# Nanobody variants against the ribonuclease P protein component

The target is the ribonuclease P protein component from Bacillota.

Target sequence: MLYTQPLNHNRDFCRMYSRGKSLAHPLLVTYVMKNKLGYNRLGITASKKIGNAVKRNRARRIIRQAYFQTEKQLGCGYDIVLVARGRTVLAKSTDLLPVFLSHAKKLGFLAQNITI

Starting nanobody, numbered sequentially rather than by an antibody scheme: QWQLVESGGGLVQAGGSLRLSCTASGFTIPPIRIGWYRQTAGNEREWVAFIRDDGILNYADSVEGRFTISRDNAKNTVYLQMNSLKPEDTAVYYCAALFLNRRTGRRTPYWGQGTPVTVSS

Predicted complex (target, then binder):
Amino acid sequence: MLYTQPLNHNRDFCRMYSRGKSLAHPLLVTYVMKNKLGYNRLGITASKKIGNAVKRNRARRIIRQAYFQTEKQLGCGYDIVLVARGRTVLAKSTDLLPVFLSHAKKLGFLAQNITI
Amino acid sequence: QWQLVESGGGLVQAGGSLRLSCTASGFTIPPIRIGWYRQTAGNEREWVAFIRDDGILNYADSVEGRFTISRDNAKNTVYLQMNSLKPEDTAVYYCAALFLNRRTGRRTPYWGQGTPVTVSS
Repeated sequence: MLYTQPLNHNRDFCRMYSRGKSLAHPLLVTYVMKNKLGYNRLGITASKKIGNAVKRNRARRIIRQAYFQTEKQLGCGYDIVLVARGRTVLAKSTDLLPVFLSHAKKLGFLAQNITI
Repeated sequence: QWQLVESGGGLVQAGGSLRLSCTASGFTIPPIRIGWYRQTAGNEREWVAFIRDDGILNYADSVEGRFTISRDNAKNTVYLQMNSLKPEDTAVYYCAALFLNRRTGRRTPYWGQGTPVTVSS
């Protein structure tokens, strides 16, 4: 990540789950909230329902790669939580790109302007 | 050692304009992000505007359309042109830069001392 910082604190995840806007897809659930930091923060979760630690780490890696490939297309100042689903483990990061970009558009955190 | 110095703050009537300046010195590597935050008493600093090293300009919703951030690389200076000022814009304005050490991945923020802006009704 060039411009995005990690979202690491459990209280931030809990706030996102309770107050954030969200969309679900079989490959990915996306939560978003506006922040006051001017930069994005990203949290990635994979529950034990995904599988063992190897499968959970794979799912997180796939999601992280998809985020990295789309980072420059996102607006600034958002806290984002991405949740792996069972099908995520079987996917490639490129399968997640259209899903994540669709969520970014519908939830309103896709970049609106290309600038100087 | 990096240094950021703000200027241009002051007292202005609502509807007026101010131009803030932030001059950077002592750096040999450009920051990945440089811009402005502001803070009112008893609150956390909030983002106002910044320039990323790839040229992207970003504004908080509350200032978009009224404020313009720009850069003069020859003078190592970043500007914030503030138009149509409102009493709600009253704050201490801070220049902030973020540096990335690409060898270690460490991100280091630098802040100026702040320049106060007061918008009277």

All structures and outcomes here are computed, so experiments might show different effects on binding.

## p.Gly55His

The mutation p.Gly55His, in the nanobody's CDR2 loop, ranks worse than the start. Gly55 has no lasting contact with the target, yet with histidine there the complex cannot be modelled reliably. A bulky ring may be hard for this loop to accommodate. The start remains the working design.

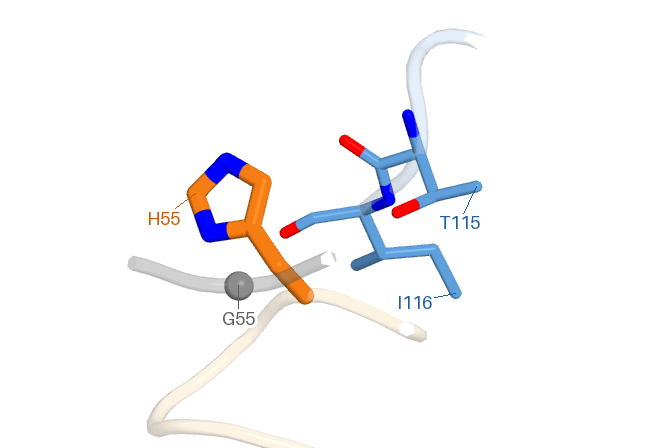
The p.Gly55His variant is overlaid on the earlier pose, with the old residue in gray, the new side chain in orange and target Thr115 and Ile116 in blue. Here and below, any dashes link polar atoms that lie close in one sampled model; some don't hold up in repeat predictions, and the text doesn't count them.

## p.Arg52Trp

Also in CDR2, p.Arg52Trp is predicted to be severely damaging. Arg52 lies against target Tyr3, whereas the tryptophan variant finds no convincing binding position. A rigid indole probably cannot follow the path of arginine's long, flexible chain.

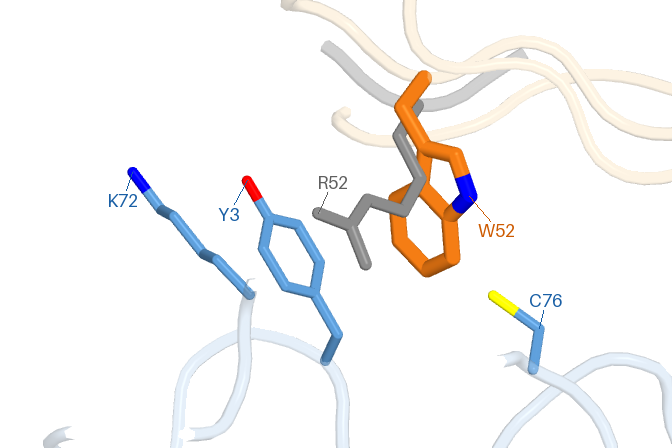
The p.Arg52Trp variant is superimposed on the earlier pose beside target Tyr3, Lys72 and Cys76.

## p.Arg33Glu and p.Leu57Trp

Combining p.Arg33Glu in CDR1 with p.Leu57Trp in CDR2 ranks far worse. Arg33 rests on target Tyr39, while Leu57 has no regular partner. With the charge reversed at one site and bulk added at the other, the nanobody's placement becomes uncertain. Either mutation could be responsible.

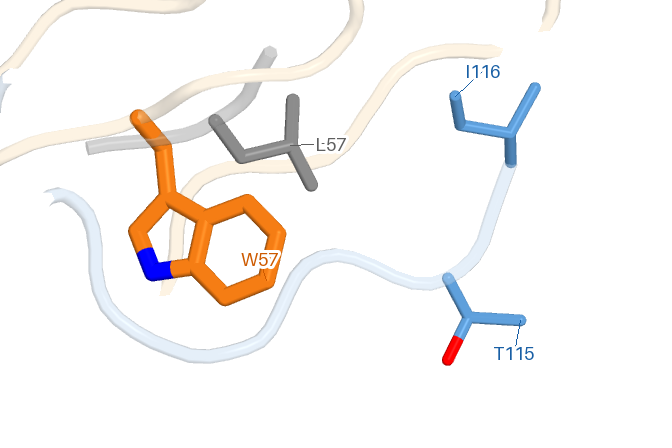
The p.Leu57Trp site appears with target Thr115 and Ile116.

## p.Arg33Met

The CDR1 mutation p.Arg33Met is expected to enhance affinity. Methionine keeps the contact with target Tyr39 and also reaches target Tyr3, suggesting that an uncharged, flexible chain suits these aromatic rings. Elsewhere, binder Glu46 gains a salt bridge to target Lys36, and binder Arg52 gains hydrogen bonds to the target backbone at Lys72 and Leu74. This variant becomes the working design.

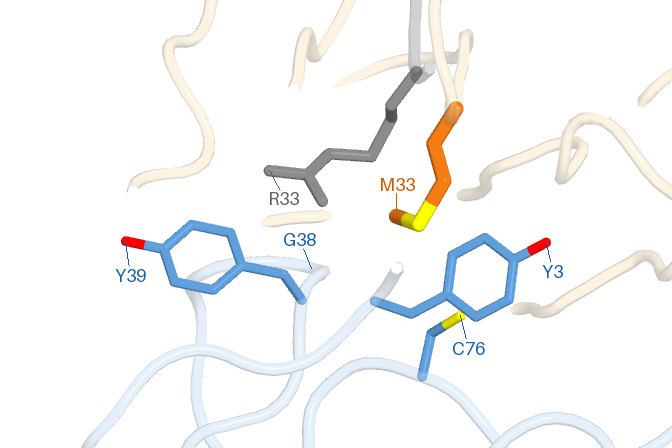
Target Tyr3, Gly38, Tyr39 and Cys76 are drawn around p.Arg33Met.

## p.Ile32Leu

Next door in CDR1, p.Ile32Leu is predicted to be tolerated, with essentially no change in rank. Isoleucine touches target Tyr3, and leucine touches target Leu2 instead. Moving the side chain's branch seems to trade one hydrophobic contact for a comparable one. The working design keeps Ile32.

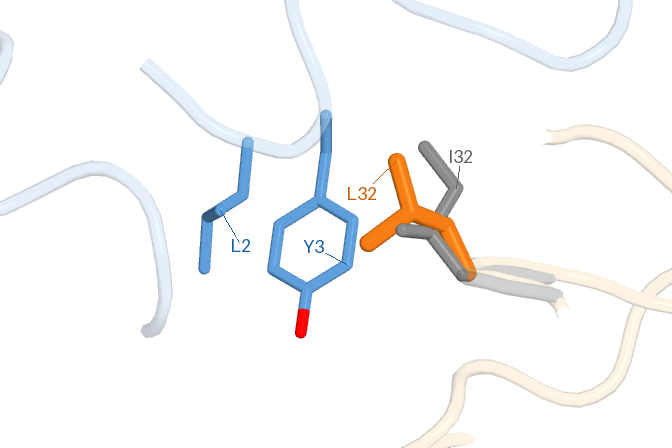
The p.Ile32Leu site is shown beside target Leu2 and Tyr3.

## p.Tyr59Arg

The CDR2 variant p.Tyr59Arg ranks about level with the working design. Tyr59 has no consistent target contact, while Arg59 hydrogen-bonds to target Lys34 through its own backbone. Binder Trp47 gains contact with target Lys36, but binder Tyr37 and Glu46 lose their packing against target Leu37 and Lys36, respectively. These shifts may cancel out, and Tyr59 stays.

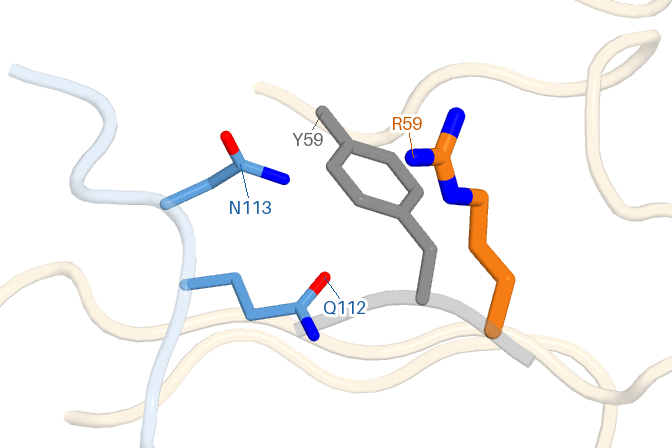
The p.Tyr59Arg site is drawn with target Gln112 and Asn113.

## p.Met33Thr

Back in CDR1, p.Met33Thr is expected to hurt badly. Methionine spans target Tyr3 and Tyr39, but the threonine variant yields no dependable complex. Threonine is short, polar and branched near the backbone, so it probably cannot cover the same aromatic surface.

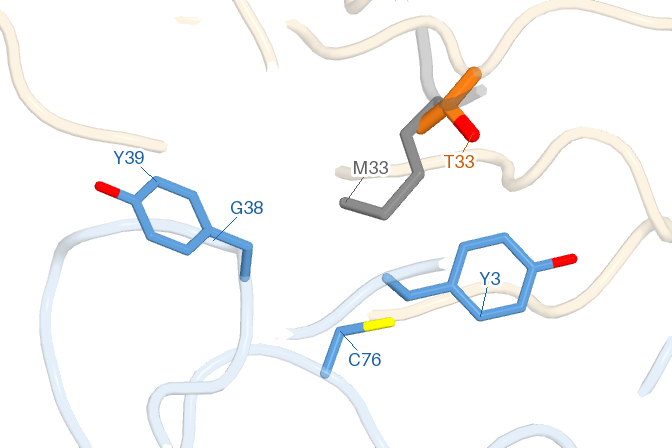
This view shows p.Met33Thr with target Tyr3, Gly38, Tyr39 and Cys76.

## p.Met33Trp

At the same position, p.Met33Trp ranks far worse than the working design. Methionine's contacts with the target tyrosines give way to a binding arrangement that is poorly defined. Hydrophobicity alone appears insufficient, and the broad indole may simply not fit.

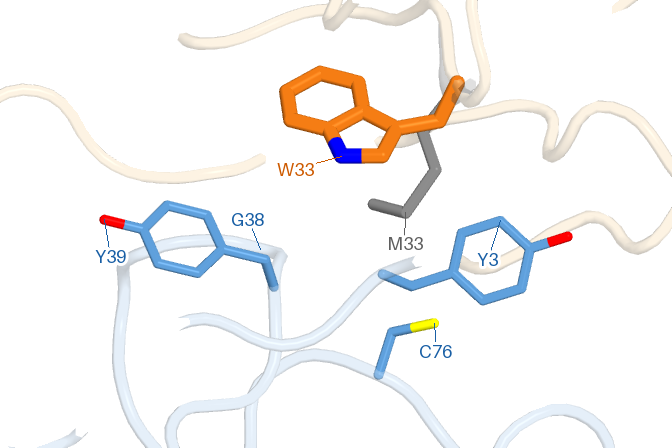
The p.Met33Trp mutation is shown among target Tyr3, Gly38, Tyr39 and Cys76.

## p.Gly55Ala

Adding a methyl group in CDR2 with p.Gly55Ala is predicted to be neutral. Neither residue engages the target steadily, although binder Glu64 picks up a hydrogen bond to target Gln112. Read alongside the histidine variant, this suggests that position 55 accepts a small side chain without profiting from it. Gly55 is retained.

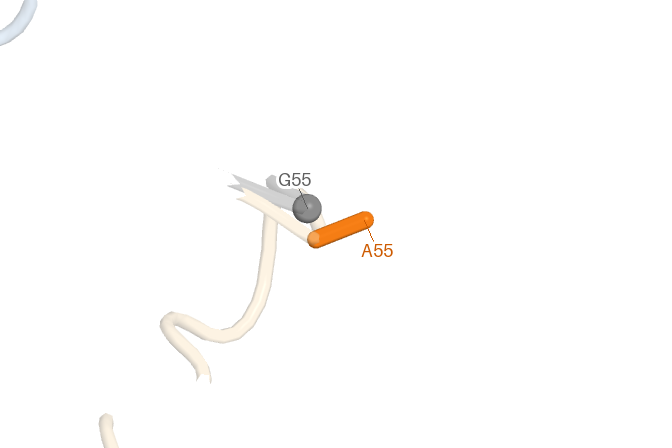
The p.Gly55Ala site is shown with no target residue near enough to draw.

## p.Ile32Tyr and p.Asp53Phe

Together, p.Ile32Tyr in CDR1 and p.Asp53Phe in CDR2 are expected to reduce affinity sharply. Both original residues touch target Tyr3, and Asp53 also hydrogen-bonds to it. The variant cannot be placed with confidence. Phenylalanine has no side-chain oxygen to accept that bond, and the new rings may crowd the tyrosine, but the two mutations' effects cannot be separated.

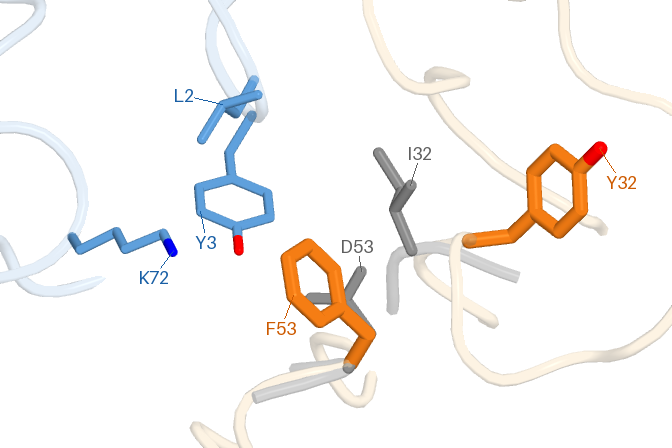
Both p.Asp53Phe and p.Ile32Tyr appear with target Leu2, Tyr3 and Lys72.

## p.Arg107Ser

In CDR3, p.Arg107Ser ranks worse. Arg107 hydrogen-bonds to the target backbone at Met1, Leu2 and Thr4, lies against target Thr4 and Tyr39, and bonds through its own backbone to target Gln5. Serine keeps the Leu2 and Gln5 links and adds a side-chain bond to Gln5, but loses the rest. At target Lys36, binder Trp47 gains contact as binder Glu46 loses its salt bridge. Serine may be too small to cover the surface that arginine occupies.

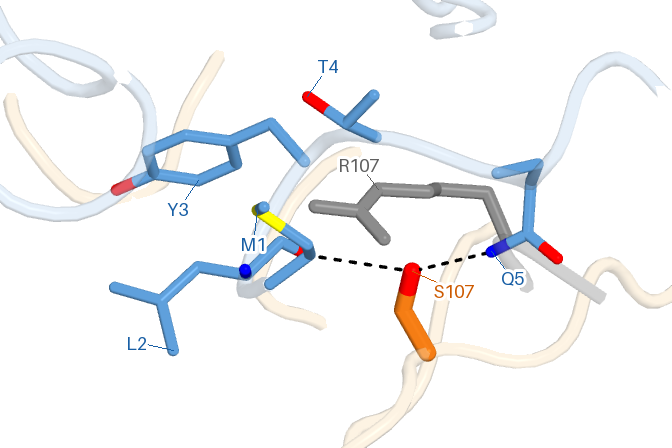
For p.Arg107Ser, the old binder is overlaid on the new pose beside target Met1 through Gln5.

## p.Met33Ile

The CDR1 mutation p.Met33Ile is predicted to be damaging, though less so than threonine or tryptophan. Isoleucine holds target Tyr3 but loses target Tyr39, plausibly because its branched chain has less reach. Binder Glu46 loses its salt bridge to target Lys36. Binder Trp47 now leans on that lysine, but trades its backbone bond there for a hydrogen bond to the backbone of target Asn35. Met33 stays.

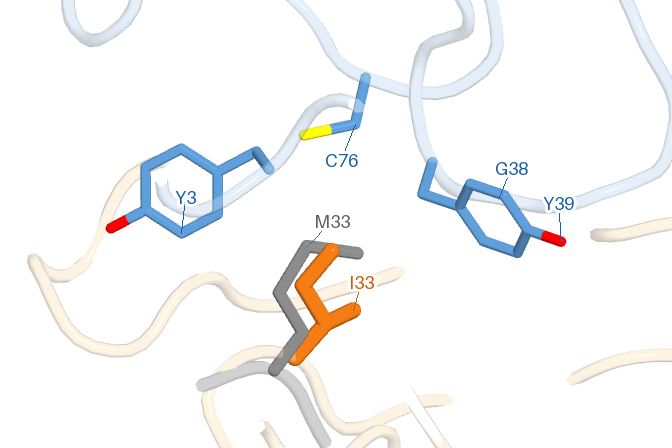
Target Tyr3, Gly38, Tyr39 and Cys76 frame p.Met33Ile.

## p.Asp54Gln

Removing a CDR2 charge with p.Asp54Gln is expected to hurt. Aspartate only grazes target Tyr3 and Lys72, and glutamine grazes Lys72 alone, so direct contacts explain little. The cost may be indirect: the binder loses the Glu46 salt bridge, Arg52's contact with target Cys76 and Asp53's packing against target Tyr3. New contacts from binder Ile32 to target Leu2 and binder Arg107 to target Gln5 apparently do not compensate.

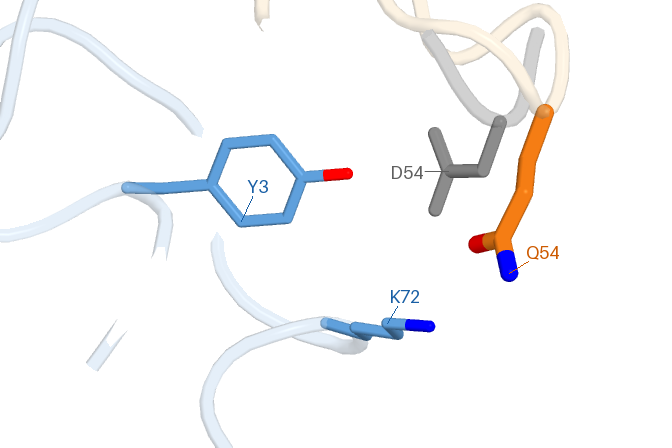
The p.Asp54Gln site is shown with target Tyr3 and Lys72.

## p.Asn58Phe

With p.Asn58Phe in CDR2, the nanobody ranks far better. Asparagine touches target Cys76 and hydrogen-bonds to its backbone, whereas phenylalanine lies across target Gly75 and Cys76. Glycine leaves the backbone accessible, and covering this patch with a nonpolar group may be worth more than a hydrogen bond that water can also supply.

Binder Trp47 gains a bond to the backbone of target Asn35 and contact with target Lys36. The Glu46 salt bridge disappears, as do binder Arg52's links to target Leu74 and Cys76, so these seem dispensable. Phe58 joins Met33 in the working design.

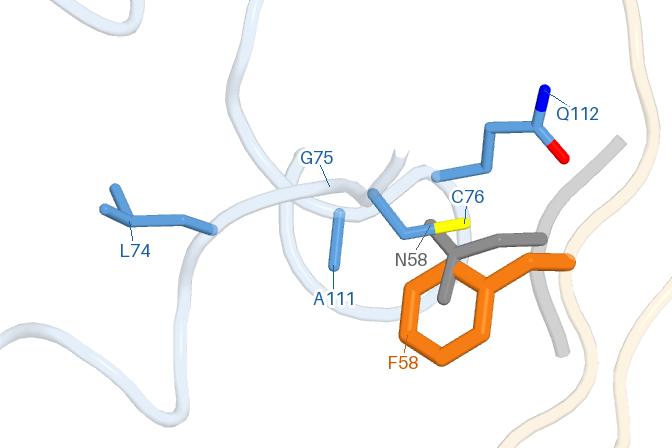
The p.Asn58Phe site appears with target Leu74, Gly75, Cys76, Ala111 and Gln112.

## p.Asp54Met

Against this working design, p.Asp54Met in CDR2 is expected to reduce affinity. Aspartate brushes target Tyr3, while methionine finds no steady partner. Binder Met33 gains contact with target Cys76 and binder Arg52 regains its bond to target Leu74, but binder Asp53 stops packing against target Tyr3. Both replacements of Asp54 share that loss, hinting that it helps position its neighbour.

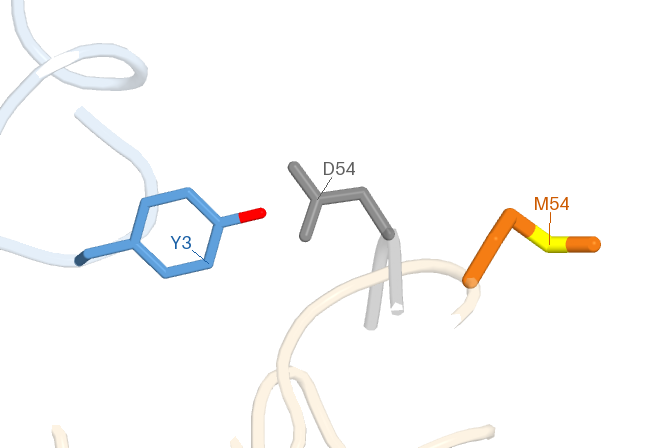
Target Tyr3 is drawn beside p.Asp54Met.

## p.Arg52Ile and p.Phe58Ile

The CDR2 pair p.Arg52Ile and p.Phe58Ile is predicted to be highly damaging. Arg52 touches target Tyr3 and Lys72 and bonds to the Lys72 backbone, while Phe58 covers target Gly75 and Cys76. The variant has no reliable binding geometry. Isoleucine's side chain cannot reproduce arginine's reach or hydrogen bonding, although the change at 58 may contribute too. Neither mutation is kept.

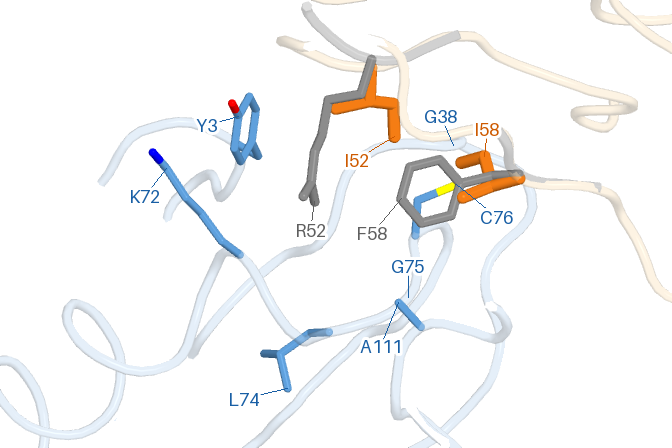
The variant with p.Arg52Ile and p.Phe58Ile is laid over the earlier pose, near target residues including Tyr3, Lys72, Gly75 and Cys76.

## p.Phe58Leu and p.Arg107Ile

Pairing p.Phe58Leu in CDR2 with p.Arg107Ile in CDR3 is predicted to be advantageous. Leu58 keeps contact with target Cys76 but not Gly75. Ile107 gives up arginine's bonds to the target backbone, keeps its own backbone bond to target Gln5, and nestles against target Tyr3 as well as Thr4 and Tyr39. Binder Phe50, Glu64 and Leu100 gain contacts with target Cys76, Gln112 and Leu2, respectively. Added packing may outweigh the lost bonds, but neither mutation can be credited alone. Both enter the working design.

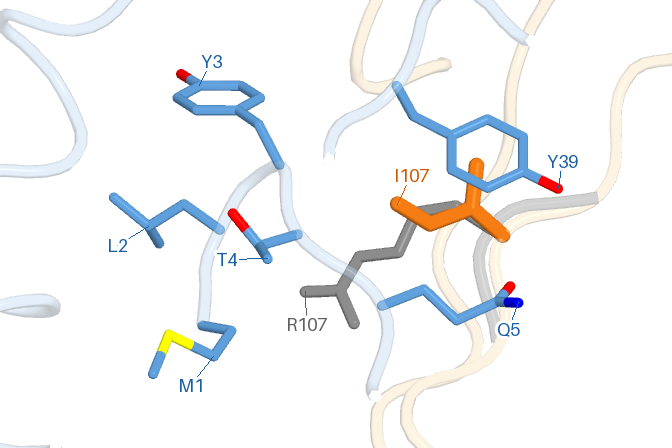
The p.Arg107Ile site is shown with target Met1 through Gln5 and Tyr39.

## The best design and what the predictions favor

The best design carries p.Arg33Met, p.Asn58Leu and p.Arg107Ile relative to the start. It ranks far better than the start, and its interface is predicted with confidence.

Final sequence: QWQLVESGGGLVQAGGSLRLSCTASGFTIPPIMIGWYRQTAGNEREWVAFIRDDGILLYADSVEGRFTISRDNAKNTVYLQMNSLKPEDTAVYYCAALFLNRRTGRITPYWGQGTPVTVSS

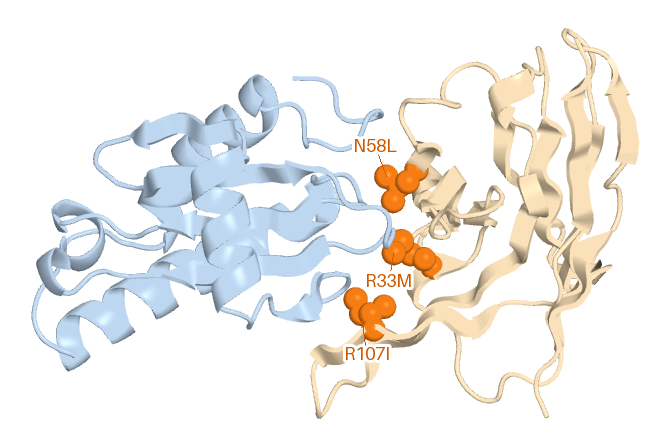
The whole complex shows the target in pale blue and the binder in pale orange, with the changed side chains Met33, Leu58 and Ile107 as orange spheres.

The predictions favor nonpolar side chains of suitable shape around target Tyr3, Tyr39 and Cys76. At binder position 33, flexible methionine outranks arginine, isoleucine, threonine and tryptophan. At 58, phenylalanine is strongly preferred to asparagine, and leucine serves well when paired with Ile107. Position 107 appears to need enough bulk to reach target Thr4 and Tyr39.

Polar residues seem worth keeping in CDR2, where Arg52 bonds to the backbone of target Lys72 and Asp53 to target Tyr3. Binder Tyr37, Trp47 and Phe50 supply aromatic contacts along target Lys36 to Gly38, and binder Asp61 forms a salt bridge with target Lys34, though no variant tests these positions.

The predictions disfavor tryptophan at 52, histidine at 55, serine at 107, and glutamine or methionine at 54. Even where direct contact is slight, they favor keeping Asp54 and a small residue at 55.